Side-chain changes in a minibinder against the PLEKHM2 PH domain

The target was the PH domain of human pleckstrin homology domain-containing family M member 2 (PLEKHM2). The site was a face of β-strands bearing aliphatic and aromatic side chains, together with the neighboring loops.

Target sequence: TITKEGMLHYKAGTSYLGKEHWKTCFVVLSNGILYQYPDRTDVIPLLSVNMGGEQCGGCRRANTTDRPHAFQVILSDRPCLELSAESEAEMAEWMQHLCQAVS

Starting design, a 68-residue minibinder: NHHHHQSGLSVEERRRRNRKYIAMLRKKARRYIRELKAAGISSSEVKTAAAVPRIRIARLERELQQQQ

Modelled complex:
């Protein structure tokens, strides 16, 4: 079953002058695995993360960003996945489910 | 969403396009799953990876049918 899904923004990069580039994506959490897709209809993910596995260091609220309601998924061997929700309530719901999926 | 604002297409043409689109997504998902198996991804993770697109595609198919 799917625990939670929805559109989010993700940080796709940072320019030379520090300007963040945010893109939309579709994110699915199912059976403890987080999937990030390029859009709502794509079926090949950009990234999959076993939240309870060794590659995941947890999730937390982002310290600073150019976008509000931001949070991070900490990854052991690559840059963190930085996400931004459309509201504080949506961010809280994502964080609750993601943190519950971390072992 | 507001897919019924597509001008220039009959209901039958829209239905045919939607069926082709759904079939393409299913084929794409099956290919991806085969690639995961070939890469040695665990059976349990492959099961989850297969279930997500199956659920999402079925939901999309129902939504597209409801717009007719």

The binder's second helix lay across target strand residues Phe26, Val28, Ile33, Tyr35 and Tyr37 and reached Glu5. Its first helix ran beside the target loop from Arg40 to Pro45. Every structure and binding outcome described here came from computation, and none from measurement. Each step began from the best design so far, and its changes were kept only where stated.

1. Val52→Lys gave a far poorer predicted binder. The valine, in the second helix, had rested against target Val28, Tyr35 and Tyr37, whereas the variant could not be placed reliably. A long, charged side chain probably suited this largely nonpolar patch badly.

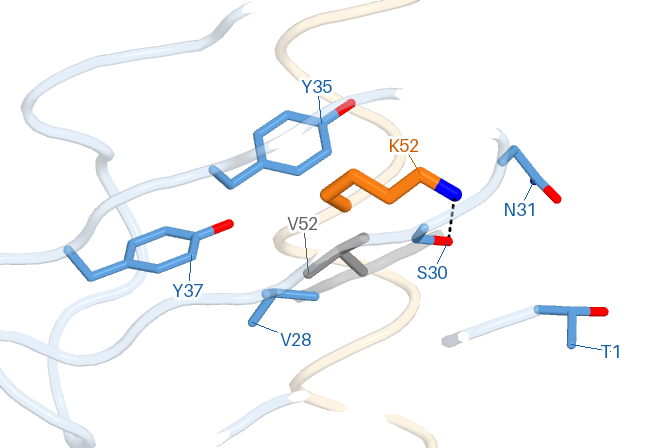
Val52→Lys near target Val28, Tyr35 and Tyr37, with the old side chain in gray, the new one in orange and target residues in blue. Throughout, dashed lines are the polar contacts of just the one model drawn; the text counts only contacts that most of the models share.

2. Ala49→Tyr/Arg59→Lys was computed to be strongly unfavorable. In the second helix, the Ala49 backbone had hydrogen-bonded to target Tyr35, and Arg59 had formed a salt bridge with target Glu5. No dependable complex emerged, and either the bulk of tyrosine or the shorter reach of lysine could have been responsible.

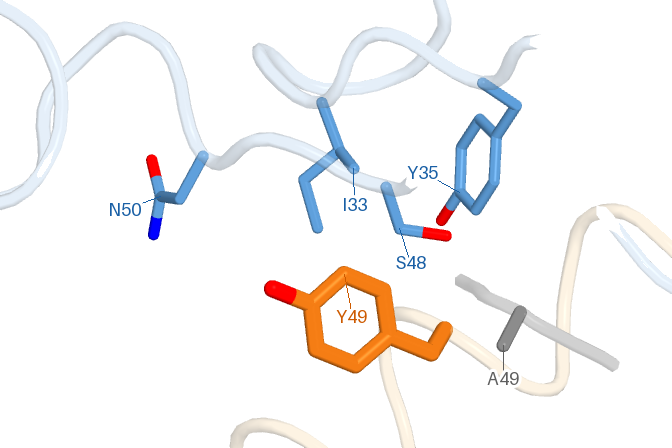
Ala49→Tyr near target Ile33, Tyr35, Ser48 and Asn50.

3. With Val52→Tyr, predicted affinity decreased sharply. Valine's fit against target Val28, Tyr35 and Tyr37 again gave way to an uncertain placement. Because tyrosine is uncharged, the result suggested that size mattered here.

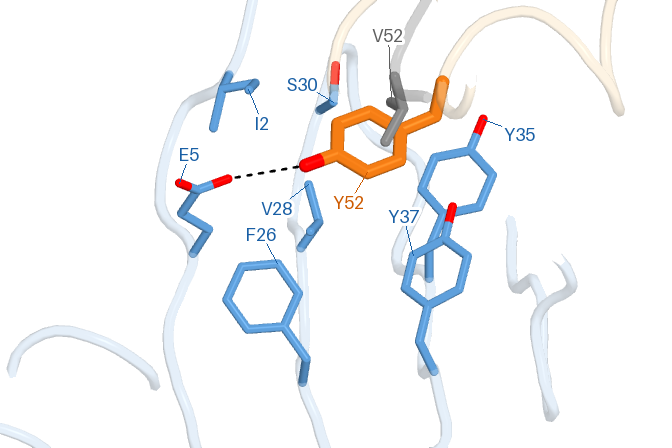
Val52→Tyr among target Phe26, Val28, Tyr35 and Tyr37.

4. Tyr32→Phe was disfavored by the calculation. This first-helix ring still lay against target Ile44 and Pro45 without its hydroxyl. Elsewhere, binder Glu45 gained a hydrogen bond to target Asn50, but Tyr21 lost its bond to target Thr41, and Lys28 parted from target Asp42 and Val43. The cost may therefore have been indirect.

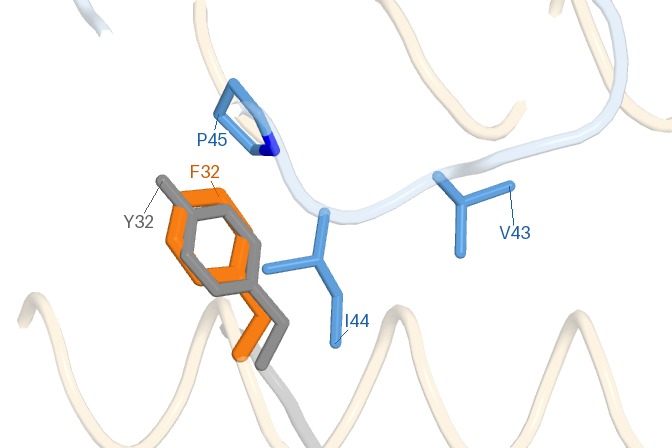
Tyr32→Phe beside target Val43, Ile44 and Pro45.

5. Lys28→Asp/Arg59→Tyr was predicted to impair binding severely. First-helix Lys28 had paired with target Asp42, as Arg59 had with Glu5, and the variant had no well-defined position. Both positive charges were removed, and the aspartate may also have repelled Asp42, but these effects could not be separated.

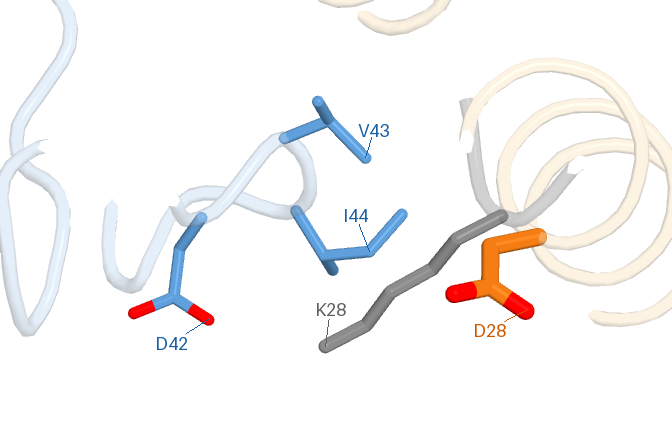
Lys28→Asp beside target Asp42, Val43 and Ile44.

6. Leu25→Phe/Arg56→Leu produced a much poorer predicted binder. First-helix Leu25 had only grazed target Thr41 and Val43. Second-helix Arg56 had lain against target Phe26 and Tyr37 while hydrogen-bonding to the backbone of Arg40 and Asp42. A leucine side chain cannot make those bonds, although either change might explain why no reliable complex was found.

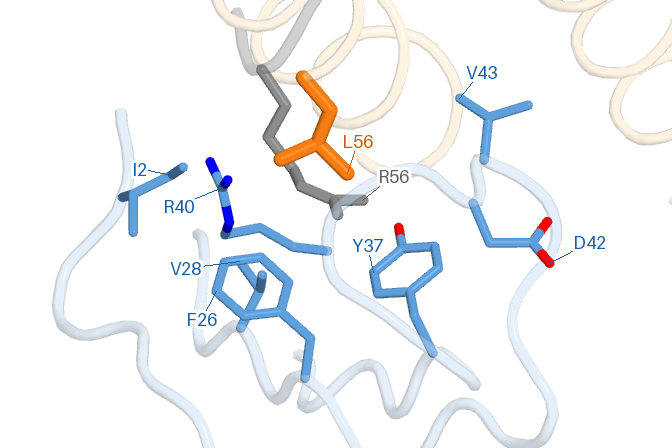
Arg56→Leu among target Phe26, Tyr37, Arg40 and Asp42.

7. For Glu45→Leu/Ala49→Asp, predicted affinity decreased. In the second helix, Leu45 retained the contact with target Ile33, while Asp49 kept the backbone bond to target Tyr35 and added packing and further hydrogen bonding there. The contacts did not explain the decline.

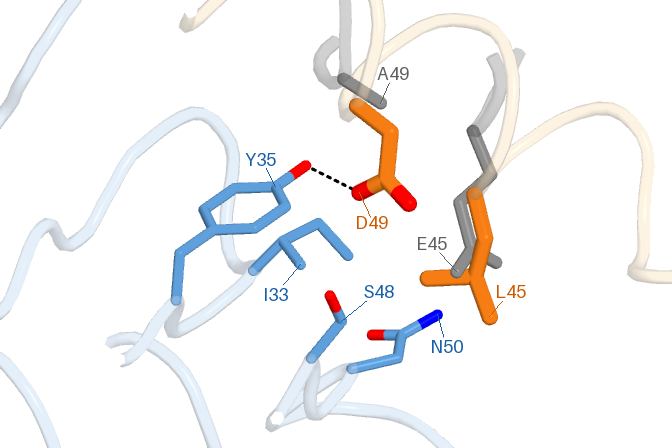
Glu45→Leu/Ala49→Asp near target Ile33, Tyr35 and Asn50.

8. His5→Gln left predicted affinity about the same. Neither side chain, in the binder's N-terminal loop, touched the target consistently, and histidine was retained.

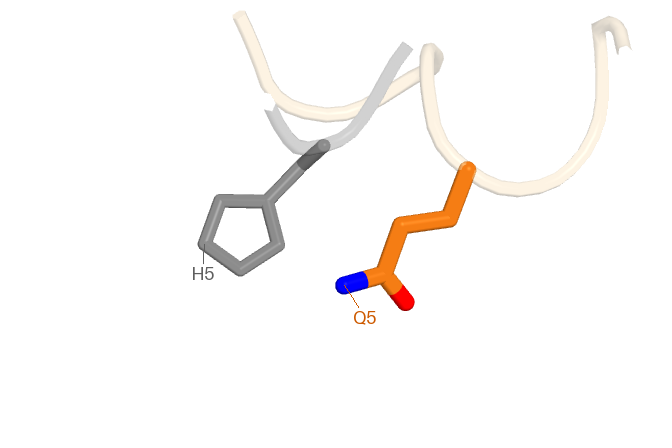
His5→Gln, with the old binder overlaid on the new pose and no target residue near enough to draw.

9. Lys28→Gln was computed to be roughly neutral. Glutamine gave up the salt bridge to target Asp42 and only brushed Val43 and Ile44, against which lysine had packed. That charge pair thus appeared dispensable, as surface pairs competing with water often are.

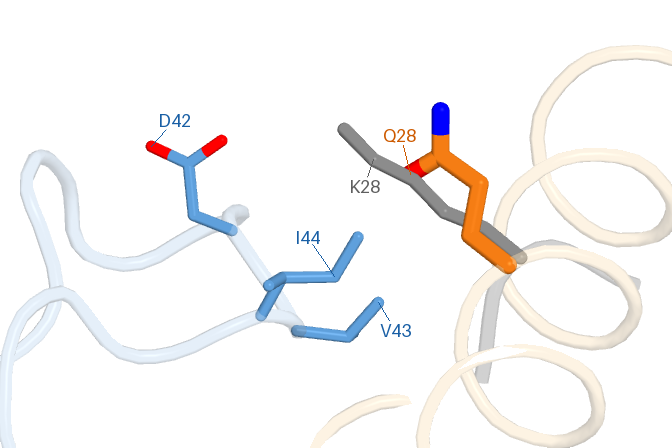
Lys28→Gln beside target Asp42, Val43 and Ile44.

10. Tyr21→Phe was predicted to improve binding and gave the new best design so far. This first-helix residue exchanged its hydrogen bond to target Thr41 for packing against it. Binder Met24 and Leu25 also closed onto Thr41, and Lys28 bonded to its backbone while leaving target Asp42 and Ile44. Binder Ala29 loosened from target Val43. Removing the hydroxyl may have let the helix settle around the threonine, whose methyl group offers nonpolar surface.

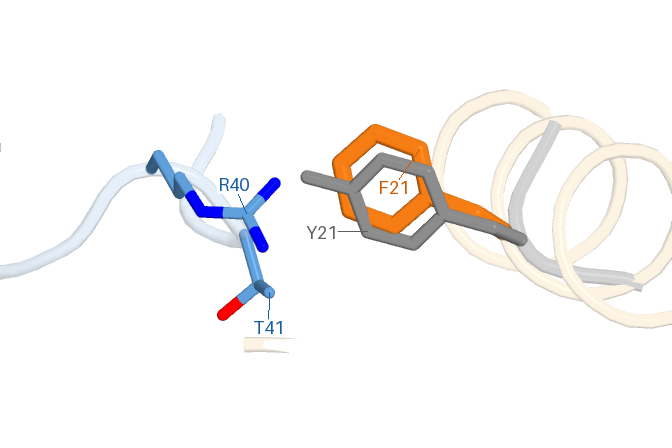
Tyr21→Phe near target Arg40 and Thr41, with the old binder overlaid on the new pose.

11. Ala29→Leu/Arg59→Ala, made on the Phe21 design, was strongly disfavored by the calculation. In the first helix, Leu29 merely skimmed target Val43, as alanine had. Ala59 lost the salt bridge to target Glu5, and a restored pairing of binder Lys28 with target Asp42 did not compensate. The missing arginine was the likelier cause, though this step did not isolate it.

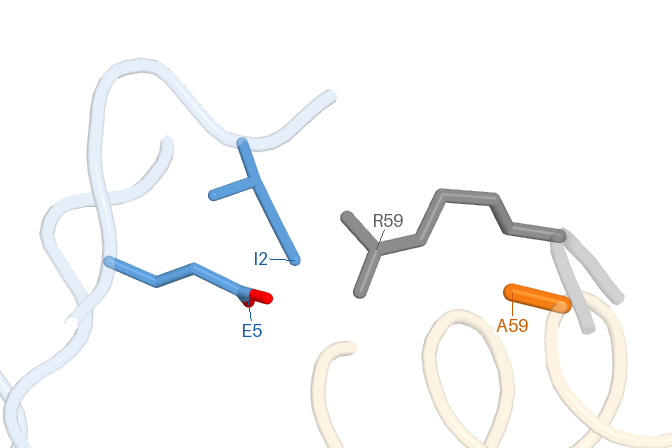
Arg59→Ala near target Ile2 and Glu5.

12. Leu25→Ser caused a large decrease in predicted affinity. Leucine had come to pack against target Thr41, whereas the small, polar serine scarcely reached Val43. Binder Met24 and Lys28 also lost hold of Thr41, although Tyr32 and Arg56 gained contacts. Leucine appeared to support the whole arrangement around the threonine.

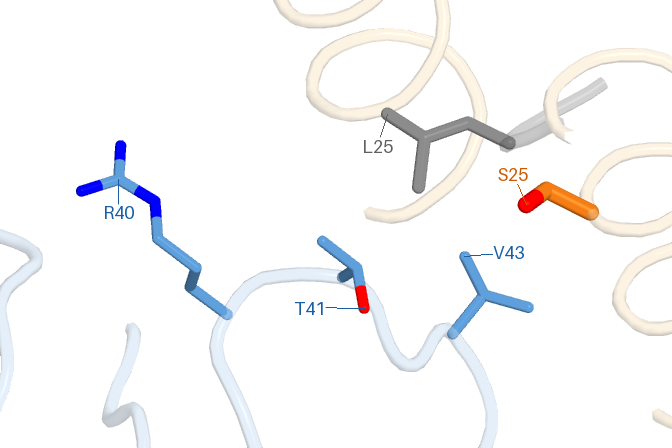
Leu25→Ser near target Arg40, Thr41 and Val43.

13. Leu25→Phe was computed to be highly unfavorable. The ring touched both Thr41 and Val43 of the target, yet binder Met24 and Lys28 again withdrew from Thr41, despite gains elsewhere. Together with the serine result, this suggested that the position needed leucine's size and shape as well as its nonpolar character.

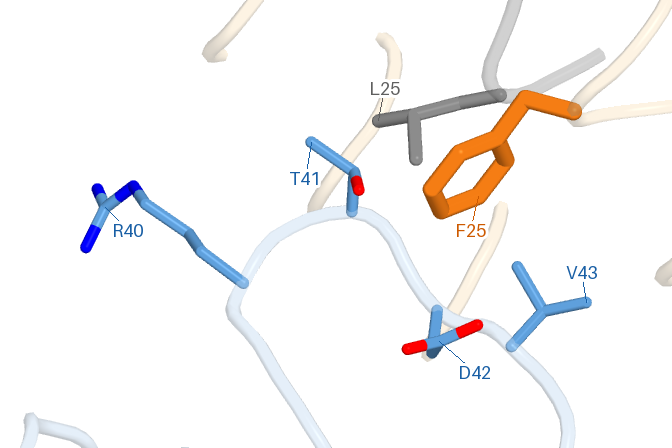
Leu25→Phe beside target Arg40, Thr41, Asp42 and Val43.

14. Val52→Ile made the design a far poorer predicted binder. Isoleucine kept contact with target Val28 and Tyr35 but traded Tyr37 for Ser30. The binder shifted, picking up contacts elsewhere while its Met24, Leu25 and Lys28 came away from target Thr41. As with lysine and tyrosine, the likely problem was space, even for a single added methylene group.

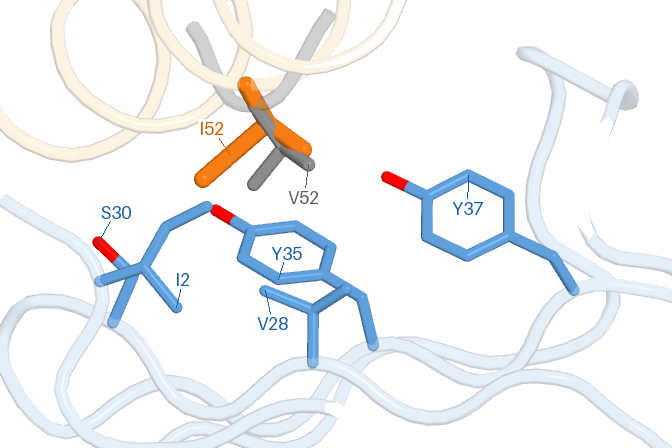
Val52→Ile among target Val28, Ser30, Tyr35 and Tyr37.

15. After Asn1→Glu, predicted affinity was essentially unchanged. The N-terminal asparagine had touched target Arg40, but glutamate found no lasting partner despite its complementary charge. That contact seemed to contribute little, and asparagine stayed.

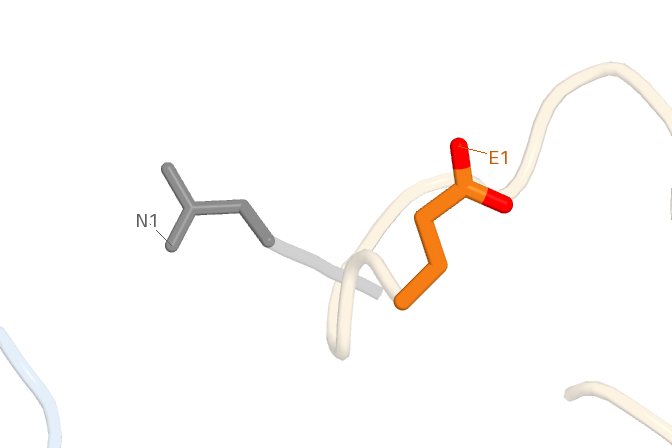
Asn1→Glu, with the old binder overlaid on the new pose and no target residue close enough to show.

16. Arg59→Met was predicted to impair binding greatly. Methionine is long but uncharged, so it could not replace the salt bridge to target Glu5, and the binder's position became uncertain. This single change supported the inference that losing Arg59 had contributed in steps 2, 5 and 11.

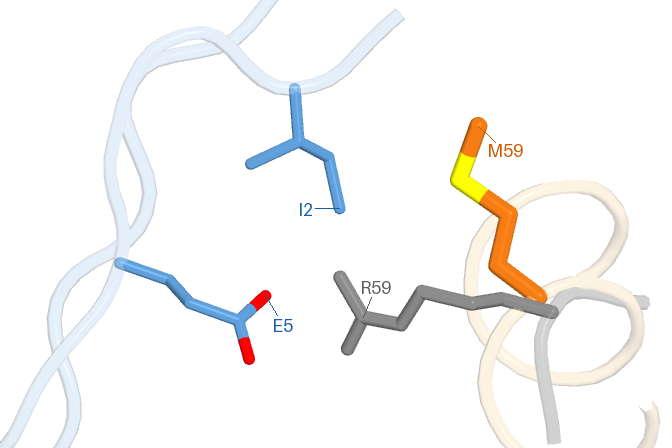
Arg59→Met near target Ile2 and Glu5, with the variant overlaid on the earlier design's pose.

17. Arg31→Ala/Pro53→Ala was favored by the calculation, and both changes were kept. First-helix Arg31 had made no stable target contact, second-helix Pro53 had touched target Val43, and neither alanine engaged the target steadily. The binder shifted, bringing Tyr32 onto target Pro45 and Glu45 onto target Ile33 and Asn50, while Met24, Leu25 and Lys28 left Thr41. The earlier arrangement around that threonine was thus not essential. Replacing proline may have steadied the second helix, but neither change was tested alone.

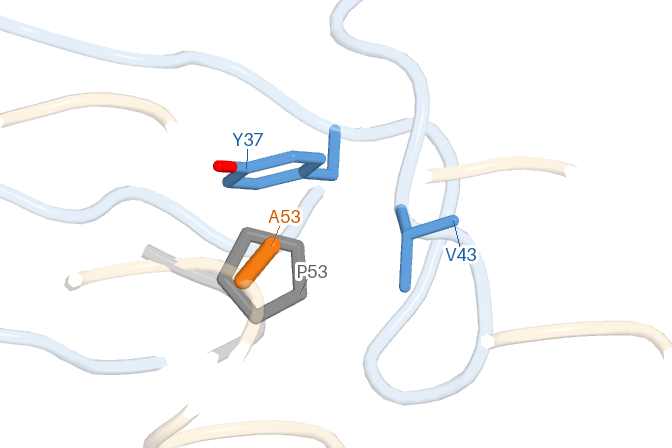
Pro53→Ala near target Tyr37 and Val43.

The best design overall carried Tyr21→Phe/Arg31→Ala/Pro53→Ala. It was a far better predicted binder than the starting design, and its interface was modelled with confidence.

Final sequence: NHHHHQSGLSVEERRRRNRKFIAMLRKKARAYIRELKAAGISSSEVKTAAAVARIRIARLERELQQQQ

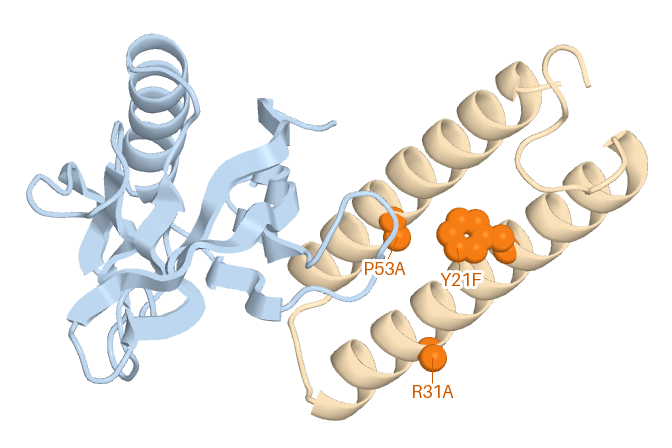
The whole final complex, with the target in pale blue, the binder in pale orange and the side chains changed by Tyr21→Phe/Arg31→Ala/Pro53→Ala as orange spheres.

For this target, the predictions favored a binder whose second helix carried most of the interface. They called for a compact valine at position 52 against target Val28 and an arginine at 59 paired with target Glu5. Binder Arg56, changed only in combination, linked target Phe26 and Tyr37 to the loop backbone. Binder Glu45, Thr48 and Ala49 supplied packing and hydrogen bonds around target Ile33 and Tyr35. Untested supporting contacts came from binder Ile55, Ile57 and Leu60, and from Glu63 paired with target Arg40.

Along the target loop, the predictions favored phenylalanine at binder position 21 against Thr41, leucine at 25 against Val43, and tyrosine at 32 against Ile44 and Pro45. Alanines at 31 and 53 were favored as a pair. The calculations argued against enlarging residue 52, removing Arg59, making residue 25 small and polar or aromatic, and introducing Leu45 with Asp49.